Engineer: An arginine on a helix of our target, a glutaredoxin from Gammaproteobacteria, sits where the heavy and light chains of an antibody Fv meet.

The target sequence is: MSHVVLFGTRFCPFCTAARRLLTAKGIDYQDISIDNNAELRGKLIAKSGRNTVPQIWFGTQHIGGFDELRDLERQGTFDAVLQAGVESGETVSI

The starting Fv is: VH: QVQLVQSGAEVKKPGASVKVSCKASGYSFTLAYIHWVRQAPGQGLEWMGRITPFSGSTKYAPRLQDRVTMTRDTSTSTVYMELSSLRSEDTAVYYCARERFLEPYPLDVWGQGTTVTVSS VL: DVVMTQSPLSLPVTLGQPASISCKSSQSLLRRDGETDLNWFQQRPGQSPRRLIYKLSNRDSGVPDRFSGSGSGTDFTLKISRVEAEDVGVYYCMQDKKYPFTFGQGTRLEIK

Modelled complex:
């Protein structure tokens, strides 16, 4: 079970970009759809503090959306933040 | 047709500010980054930063981060770059350029450039 | 910052002859997925830059096939197999692996 989780939708270009970035880095992740699921969308907003998709966690550490993910890579801190987030062995639960 | 059309040339004195506009057309404005790159006379290209029009999020080159501000107006599909505390070395042509999200293809479309001249 | 170093800075070429421009990066531009974050731009006199090559070796649409890019993680080459008059201008390599994006100094190609 992957400790990296992405919440998103099928037709979101930001979600597509985030999925491609994670796949390109060789990261297994859980891709959780909130399509047609108002209850899950509400829980996601409450947990993330954001009303946009995608929303990404490394373990229980909230990363944010595509911009935050891309910034980690372009700042050279991606691997360190990934390691820190998944170190506990916990996965986000909403 | 994808286009980035920039505002006209500016002449400024040292210490002033300049605000250059970049109007996008021919694609979904919120589905790409807009970058700013400048070129001093006879010199190479210097990346200044980028803005994400969807969210307004920005990243700036460290050399300029205290003086540059990028904003956008989604209703007019326009990005703005403001550079404050101008110096003579800020004399340059300023370009906006697009980076698409779905392929990591930076700077695929460029504006025509805006000449900013800083002189006393 | 990733430093990009081009050579030569000036490149006079006879029409119809090949041209080769070198670019070196101070850090590897190779990603884990095998892609390389190295791009080439052409700036004709009086014009905005135009992207020629992205991700090391991929030609943009409308770029003639006489242009090709190649390289390794830190050493890159742009080749023009047969220089034409319209190729006059300044050529820049650029990395987009890390912020700030950085360009080489430029190589001015001229017909001699």
């Amino acid at each position: 079970m992957s400790h990296v989780v992405l919440f998103g939708t099928r037709f979101c270009p930001f979600c597509t970009a985030a999925r491609r970035l994670l796949t390109a880095k060789g990261i297994d992740y859980q891709d959780i759809s909130i399509d047609n699921n108002a209850e899950l969308r509400g829980k996601l907003i409450a947990k993330s503090g954001r009303n946009t998709v995608p929303q990404i966690w490394f373990g229980t550490q909230h990363i944010g959306g595509f911009d935050e993910l891309r910034d980690l890579e372009r700042q050279g801190t991606f691997d360190a933040v990934l390691q820190a987030g998944v170190e506990s062995g916990e996965t986000v639960s909403i | 047709q994808v286009q980035l059309v920039q505002s006209g040339a500016e002449v400024k004195k040292p210490g002033a500010s300049v605000k250059v506009s970049c109007k996008a057309s021919g694609y979904s404005f919120t589905l790409a980054y807009i970058h700013w790159v400048r070129q001093a006379p006879g010199q190479g290209l210097e990346w200044m930063g980028r803005i994400t029009p969807f969210s307004g999020s920005t990243k700036y080159a460290p050399r300029l981060q205290d003086r540059v501000t990028m904003t956008r107006d989604t209703s007019t599909s326009t990005v703005y770059m403001e550079l404050s505390s101008l110096r003579s070395e800020d004399t340059a042509v300023y370009y906006c350029a697009r980076e698409r999200f779905l392929e990591p293809y930076p700077l695929d479309v460029w504006g025509q450039g805006t000449t900013v001249t800083v002189s006393s | 910052d990733v430093v990009m170093t081009q050579s030569p800075l000036s490149l006079p070429v006879t029409l119809g002859q090949p041209a080769s421009i070198s670019c070196k990066s101070s850090q590897s531009l190779l990603r884990r997925d095998g892609e390389t974050d190295l791009n080439w731009f052409q700036q004709r006199p009086g014009q905005s830059p135009r992207r020629l090559i992205y991700k090391l070796s991929n030609r943009d649409s409308g770029v003639p096939d006489r242009f090709s890019g190649s390289g390794s993680g830190t050493d890159f080459t742009l080749k023009i197999s047969r220089v034409e008059a319209e190729d006059v201008g300044v050529y820049y390599c650029m990395q987009d692996k890390k912020y700030p994006f950085t360009f080489g100094q430029g190589t001015r190609l001229e017909i001699k």

How should I read this interface?

Analyst: Every structure and effect here comes from a computer prediction, not from measurement. Your arginine is R74. Target residues have no prefix, while binder residues carry H: or L: and are numbered sequentially along each chain. R74 shares a helical stretch with D67, R70, D71 and E73, and beside that charged surface lies a nonpolar patch of P13, F14 and F66. Each candidate is compared with the baseline, meaning the best design so far.

Engineer: I'm tempted to drop L:Y99L from the panel. Would that mean missing a better binder?

Analyst: No, drop it; predicted binding declines sharply. In CDR-L3, L:Y99 lies against R74 and hydrogen-bonds to it, with a backbone-to-backbone link as well. Leucine keeps the backbone groups but has neither the flat ring nor the hydroxyl. The candidate has no reliable pose, so I can only infer that the arginine needs what the tyrosine side chain offers.

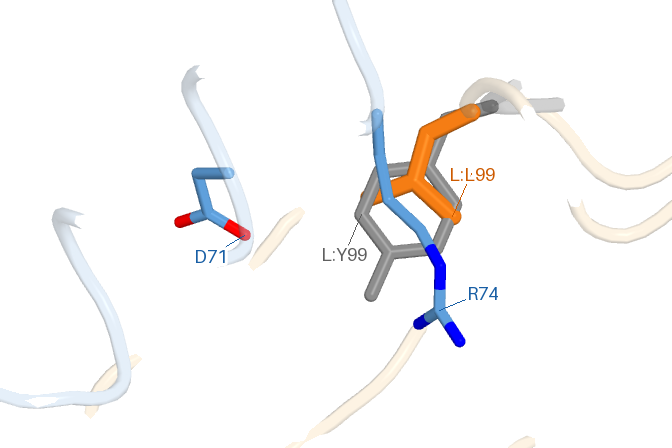
L:Y99L is shown near D71 and R74, with the old side chain in gray, the new one in orange and target residues in blue. Only one of the repeated predictions is pictured each time, with dashes for its possible hydrogen bonds; the text counts only contacts that most of the models share.

Engineer: Up, down, or flat: how does H:R50Y affect binding?

Analyst: Far down, in the prediction. H:R50 in CDR-H2 forms a salt bridge with D71, and a neutral tyrosine cannot replace that charge pairing. This plausibly explains the loss, though the candidate's placement is too uncertain to say where the ring goes.

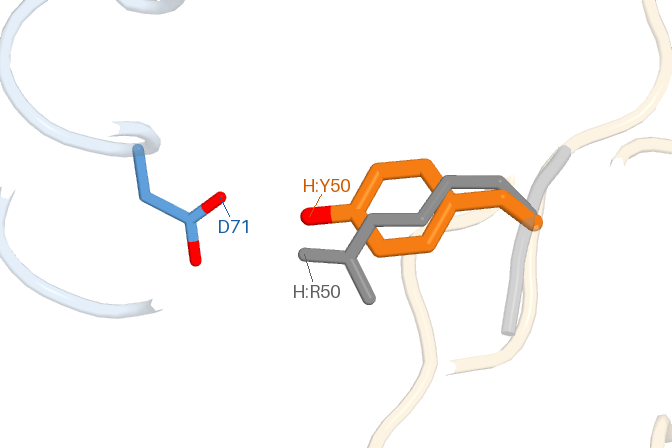
H:R50Y is laid onto the baseline's pose beside D71.

Engineer: Does H:E99Y reduce binding to the target?

Analyst: Yes, it is predicted to reduce it. H:E99 in CDR-H3 makes salt bridges with R70 and R74. No dependable arrangement emerges with tyrosine, but the likely cost is removing the negative charge that serves these neighbouring arginines. The starting design remains the baseline.

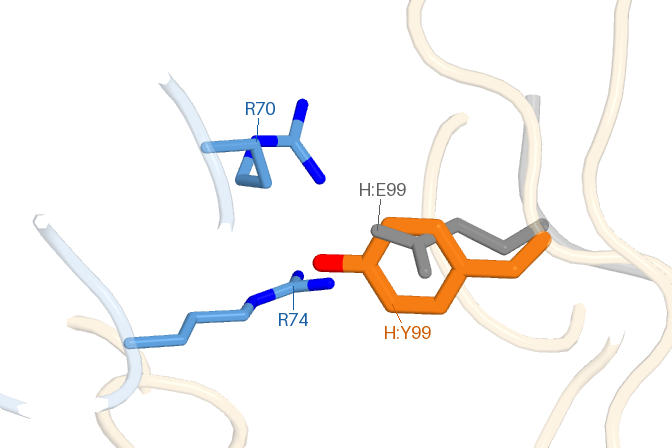
H:E99Y is overlaid on the baseline's pose with R70 and R74.

Engineer: Estimate whether H:T52S improves, impairs, or maintains binding.

Analyst: It likely improves it, by a large predicted margin. In CDR-H2, threonine hydrogen-bonds to D67 and presses against it. Serine keeps the bond without that packing. Elsewhere, H:L31 gains contact with F14, and L:K98 eases away from R74. My inference is that threonine's branch, close to the backbone, fits awkwardly beside D67. H:T52S joins the baseline.

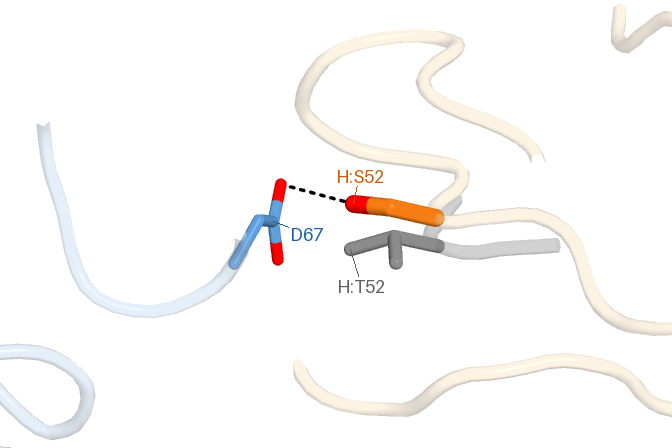
H:T52S is shown next to D67.

Engineer: Would I miss a better binder by leaving out H:Y33K?

Analyst: No, leave it out; computed binding falls steeply. H:Y33 in CDR-H1 rests on F66 in the starting design, but in the current baseline it packs against D67 and hydrogen-bonds to it. Lysine might seem a natural partner for aspartate, yet the candidate cannot be placed with confidence. Opposite charge apparently does not make up for the ring and its hydroxyl.

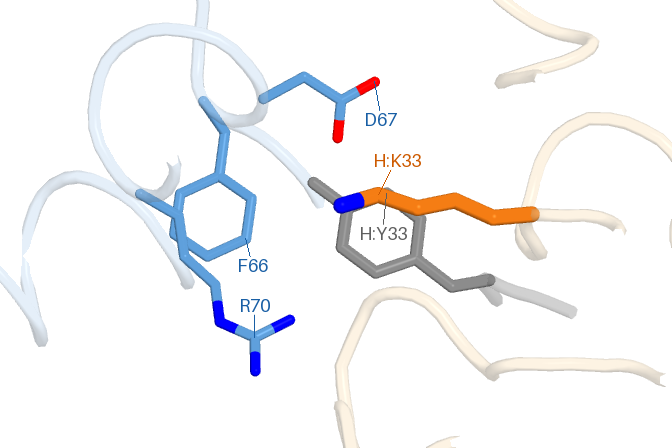
H:Y33K is shown among F66, D67 and R70.

Engineer: Is binding up, down, or flat with H:S52M?

Analyst: Flat, as modelled. Methionine trades serine's hydrogen bond for packing against F14 and D67. The surrounding contacts adjust: H:S55 loses its hydrogen bond to D67, while H:S57 gains one and H:R50 adds a salt bridge to that aspartate. So small size is not essential here, and what serine and methionine may usefully share is an unbranched side chain. The baseline keeps serine.

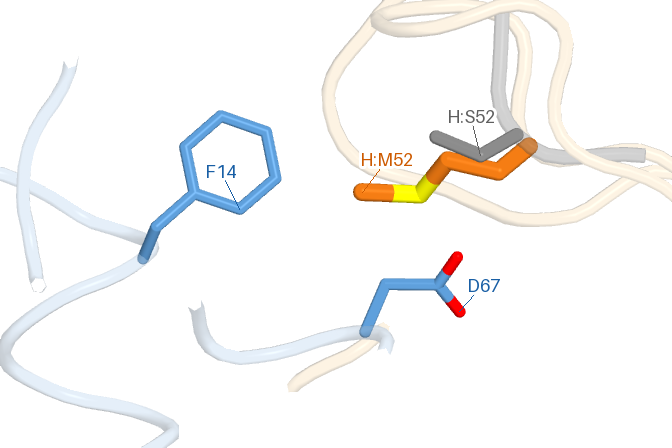
H:S52M is shown with F14 and D67.

Engineer: Does H:Y33E weaken binding?

Analyst: Yes, the prediction is much weaker. Glutamate gains a salt bridge with R70, and H:F101 also comes against R70. But tyrosine's hydrogen bond and packing with D67 give way to a negative charge close to that aspartate. Repulsion and the missing ring probably outweigh the new pairing.

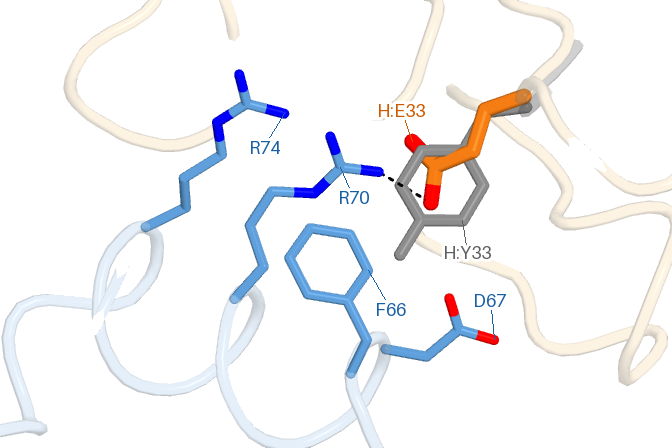
H:Y33E is shown with F66, D67, R70 and R74.

Engineer: What is your estimate for H:Y33R: improved, impaired, or maintained?

Analyst: Likely impaired, and severely so in the prediction. Arginine could in principle pair with D67 in tyrosine's place, but no trustworthy pose results. Since lysine, glutamate and arginine all fare badly, losing the tyrosine seems to matter more than the sign of the charge.

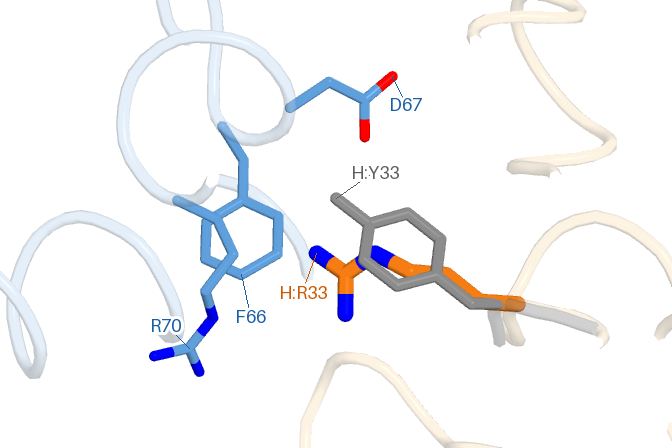
H:Y33R is laid onto the baseline's pose near F66, D67 and R70.

Engineer: I'm tempted to drop L:K98R. Would I be passing over a better binder?

Analyst: Yes, keep it; it is predicted to bind better. This CDR-L3 lysine only grazes R74 in the baseline. Arginine hydrogen-bonds to the backbone of E73 and settles against G76, in the loop just past the helix. Carbonyls at a helix end are often free to accept hydrogen bonds, which may suit arginine's longer reach and broad tip. The swap is carried forward.

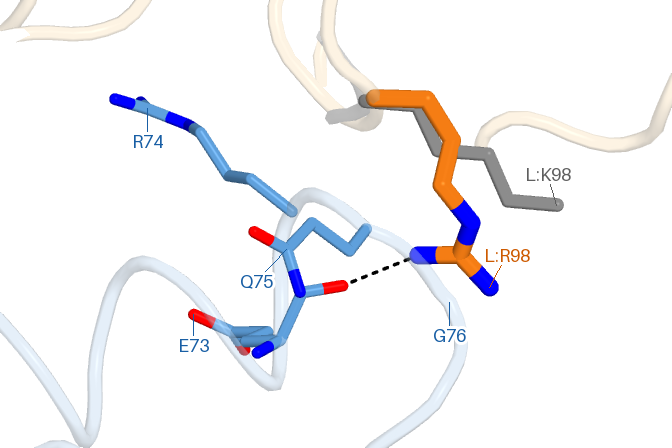
L:K98R is shown alongside E73, R74, Q75 and G76.

Engineer: Up, down, or flat for H:T30I?

Analyst: Flat, by the prediction. Threonine and isoleucine alike only brush F14 from this CDR-H1 position, so the extra hydrophobic surface seems to find little use. The salt bridge between L:R31 and E73 disappears without evident cost. The baseline is unchanged.

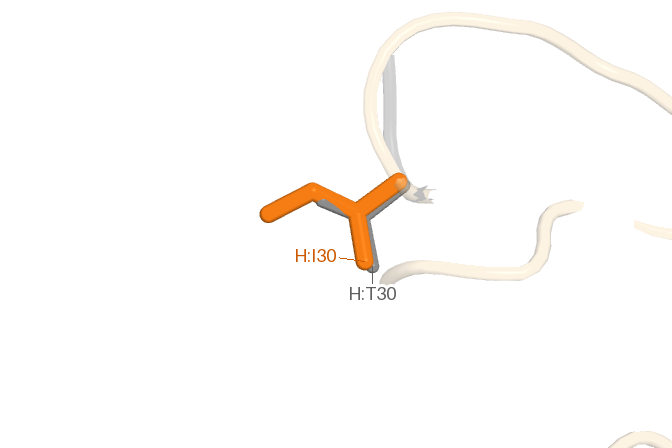
H:T30I is shown with no target residue near enough to draw.

Engineer: Does L:R98S reduce binding?

Analyst: Yes, it lowers the expected binding. Serine gives up the bond to the E73 backbone and the contact with G76, leaving just a faint touch on R74. It is presumably too short to reach the helix end, so arginine stays.

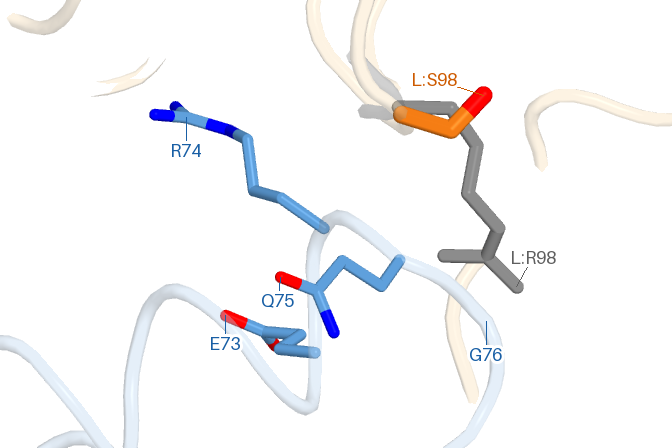
L:R98S is shown beside E73, R74, Q75 and G76.

Engineer: Estimate whether H:R50Y improves, impairs, or maintains binding on the current baseline.

Analyst: It likely impairs it, with a clear computed loss. This time the contacts can be read: tyrosine hydrogen-bonds to D71 in place of the salt bridge. L:Y99 gains packing and a hydrogen bond with D71 but loses a hydrogen bond to R74, and L:R31 parts from E73. Both backgrounds suggest that D71 is better served by a positive partner here.

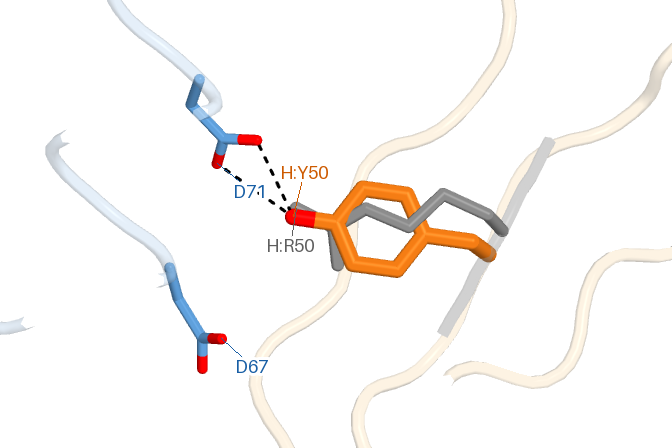
H:R50Y is shown with D67 and D71.

Engineer: If I cut L:F101R from the panel, do I lose a better binder?

Analyst: No, cut it; modelled binding is far poorer. L:F101 in CDR-L3 lies against R74. The swap would replace that aromatic surface with a positive charge beside another positive charge. Repulsion is a reasonable guess, although the candidate has no settled pose to confirm it.

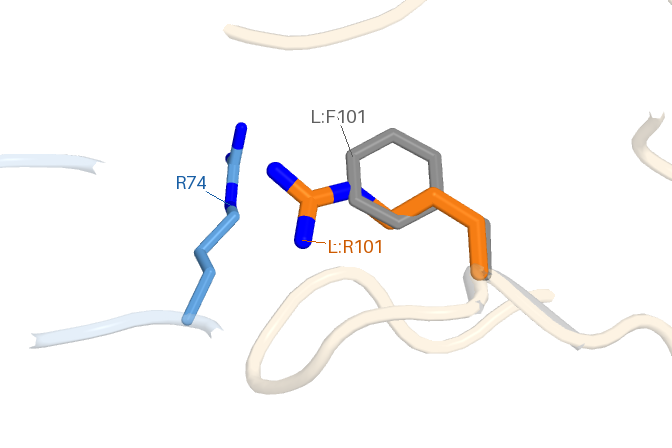
L:F101R is superimposed on the baseline's pose next to R74.

Engineer: And L:F101W: up, down, or flat?

Analyst: Predicted flat. Tryptophan packs against R74 as phenylalanine does, which supports a preference for an aromatic ring. L:D96 loses its salt bridge and backbone hydrogen bond to R74, and the contacts don't explain why that carries no net cost. Phenylalanine remains in the baseline.

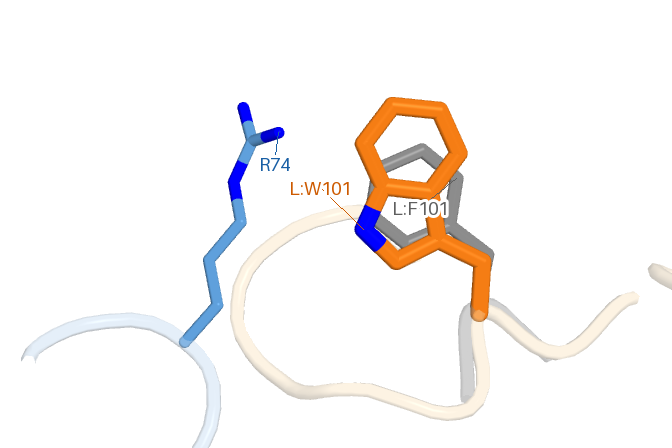
L:F101W is shown beside R74.

Engineer: On the heavy chain, does H:F101I reduce binding?

Analyst: No, it is predicted to increase it. Phenylalanine at this CDR-H3 position contacts F14 and F66, and isoleucine keeps those while adding P13. Its compact, branched shape may fit the nonpolar patch more closely. The gain comes even though H:L102 stops packing against R20, L:R31 loses its salt bridge with E73, and L:R32 loses a hydrogen bond to the K25 backbone. H:F101I enters the baseline.

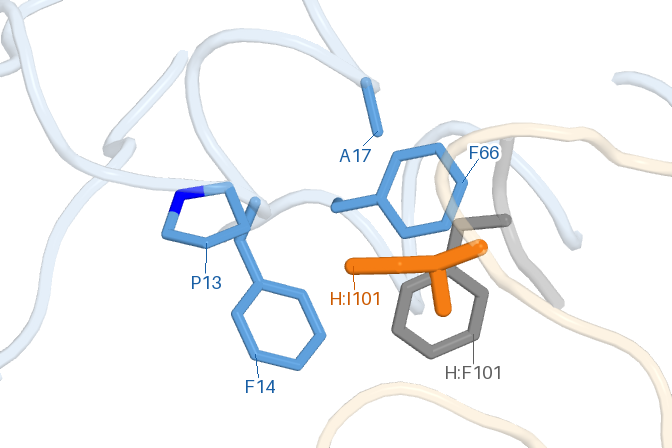
H:F101I is shown among P13, F14, A17 and F66.

Engineer: Would you expect L:K97R to improve, impair, or maintain binding?

Analyst: I expect it to maintain it. From CDR-L3, lysine scarcely reaches E73 and R74, whereas arginine forms a salt bridge with E73. A charge pair at the rim may earn little because water competes for both partners. The swap is not adopted.

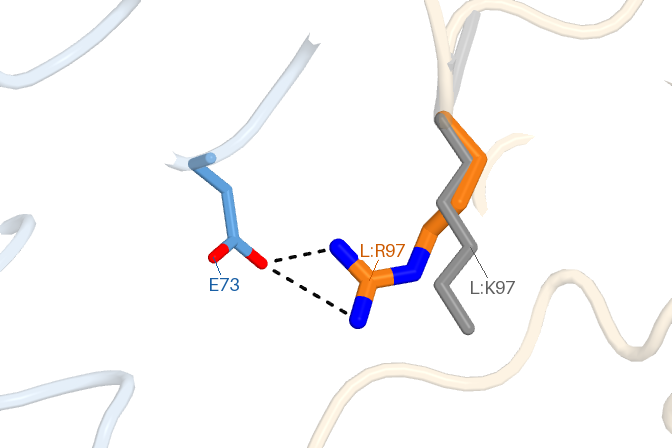
L:K97R is shown next to E73.

Engineer: I'm inclined to drop H:I101N. Would a better binder go with it?

Analyst: No, drop it; predicted binding declines. Asparagine still meets F14 and F66 but loses P13. It is close to isoleucine in size, so the probable trouble is a polar amide against a surface that offers it little hydrogen bonding.

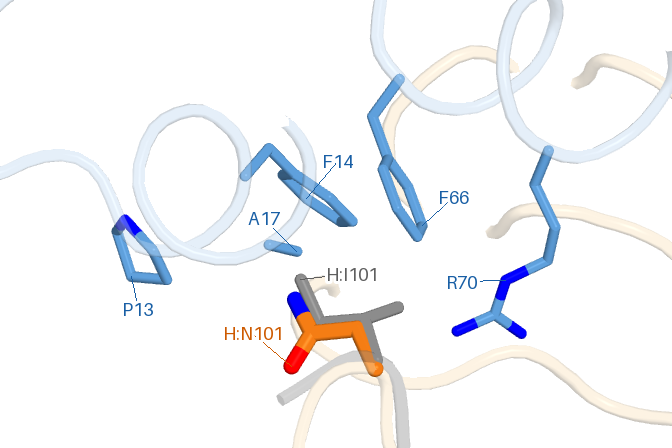
H:I101N is shown with P13, F14, A17, F66 and R70.

Engineer: Up, down, or flat: what does L:K97E do?

Analyst: Computed binding is flat. Glutamate, like lysine, only skims E73 and R74. Elsewhere, H:L102 regains its packing with R20 and L:R32 its bond to the K25 backbone, while L:R31 comes near the like-charged R70. This position appears to tolerate either charge, and the baseline keeps lysine.

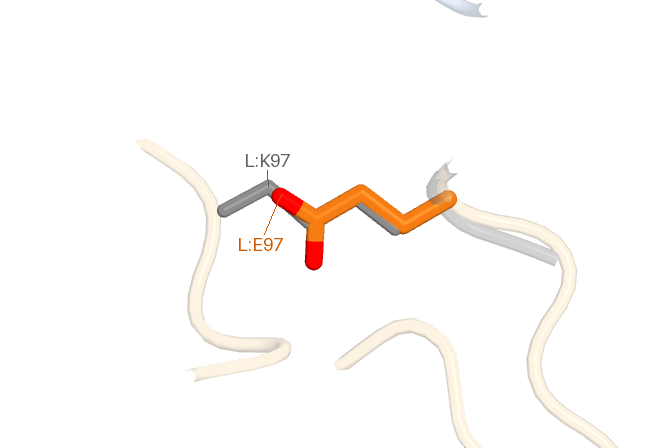
L:K97E is shown with no target residue within drawing distance.

Engineer: Which design comes out best overall?

Analyst: The one carrying H:T52S, L:K98R and H:F101I. It is predicted to bind far better than the start, and its interface is modelled with confidence.

Its sequence is: VH: QVQLVQSGAEVKKPGASVKVSCKASGYSFTLAYIHWVRQAPGQGLEWMGRISPFSGSTKYAPRLQDRVTMTRDTSTSTVYMELSSLRSEDTAVYYCARERILEPYPLDVWGQGTTVTVSS VL: DVVMTQSPLSLPVTLGQPASISCKSSQSLLRRDGETDLNWFQQRPGQSPRRLIYKLSNRDSGVPDRFSGSGSGTDFTLKISRVEAEDVGVYYCMQDKRYPFTFGQGTRLEIK

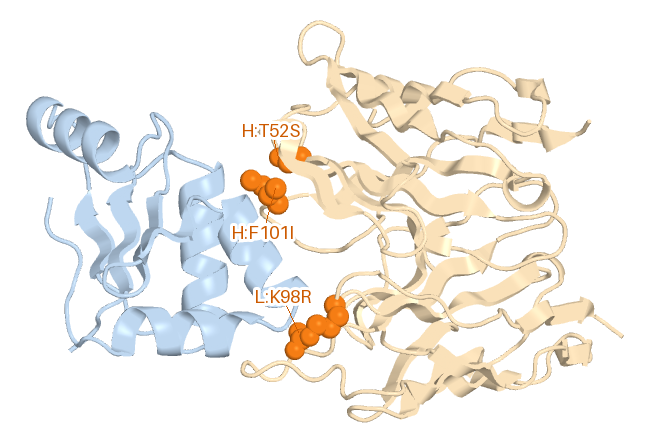
The whole final complex is shown with the target in pale blue, the binder in pale orange and the side chains changed by H:T52S, L:K98R and H:F101I as orange spheres.

Engineer: So what does this target want from a binder?

Analyst: The predictions favor surrounding R74 with aromatic and acidic side chains: tyrosine at L:99, phenylalanine or tryptophan at L:101, and glutamate at H:99, which also pairs with R70. They favor arginine at H:50 for D71, and arginine at L:98 for the backbone at the helix end. Around D67, they prefer tyrosine at H:33 and unbranched serine or methionine over threonine at H:52. For the patch of P13, F14 and F66, hydrophobic isoleucine is the best of the residues tried at H:101.

H:30 and L:97 tolerate the swaps tried without benefiting from them. The predictions argue against a charge at H:33, a polar amide at H:101, tyrosine in place of the charged residues at H:50 or H:99, and any loss of the aromatic rings beside R74.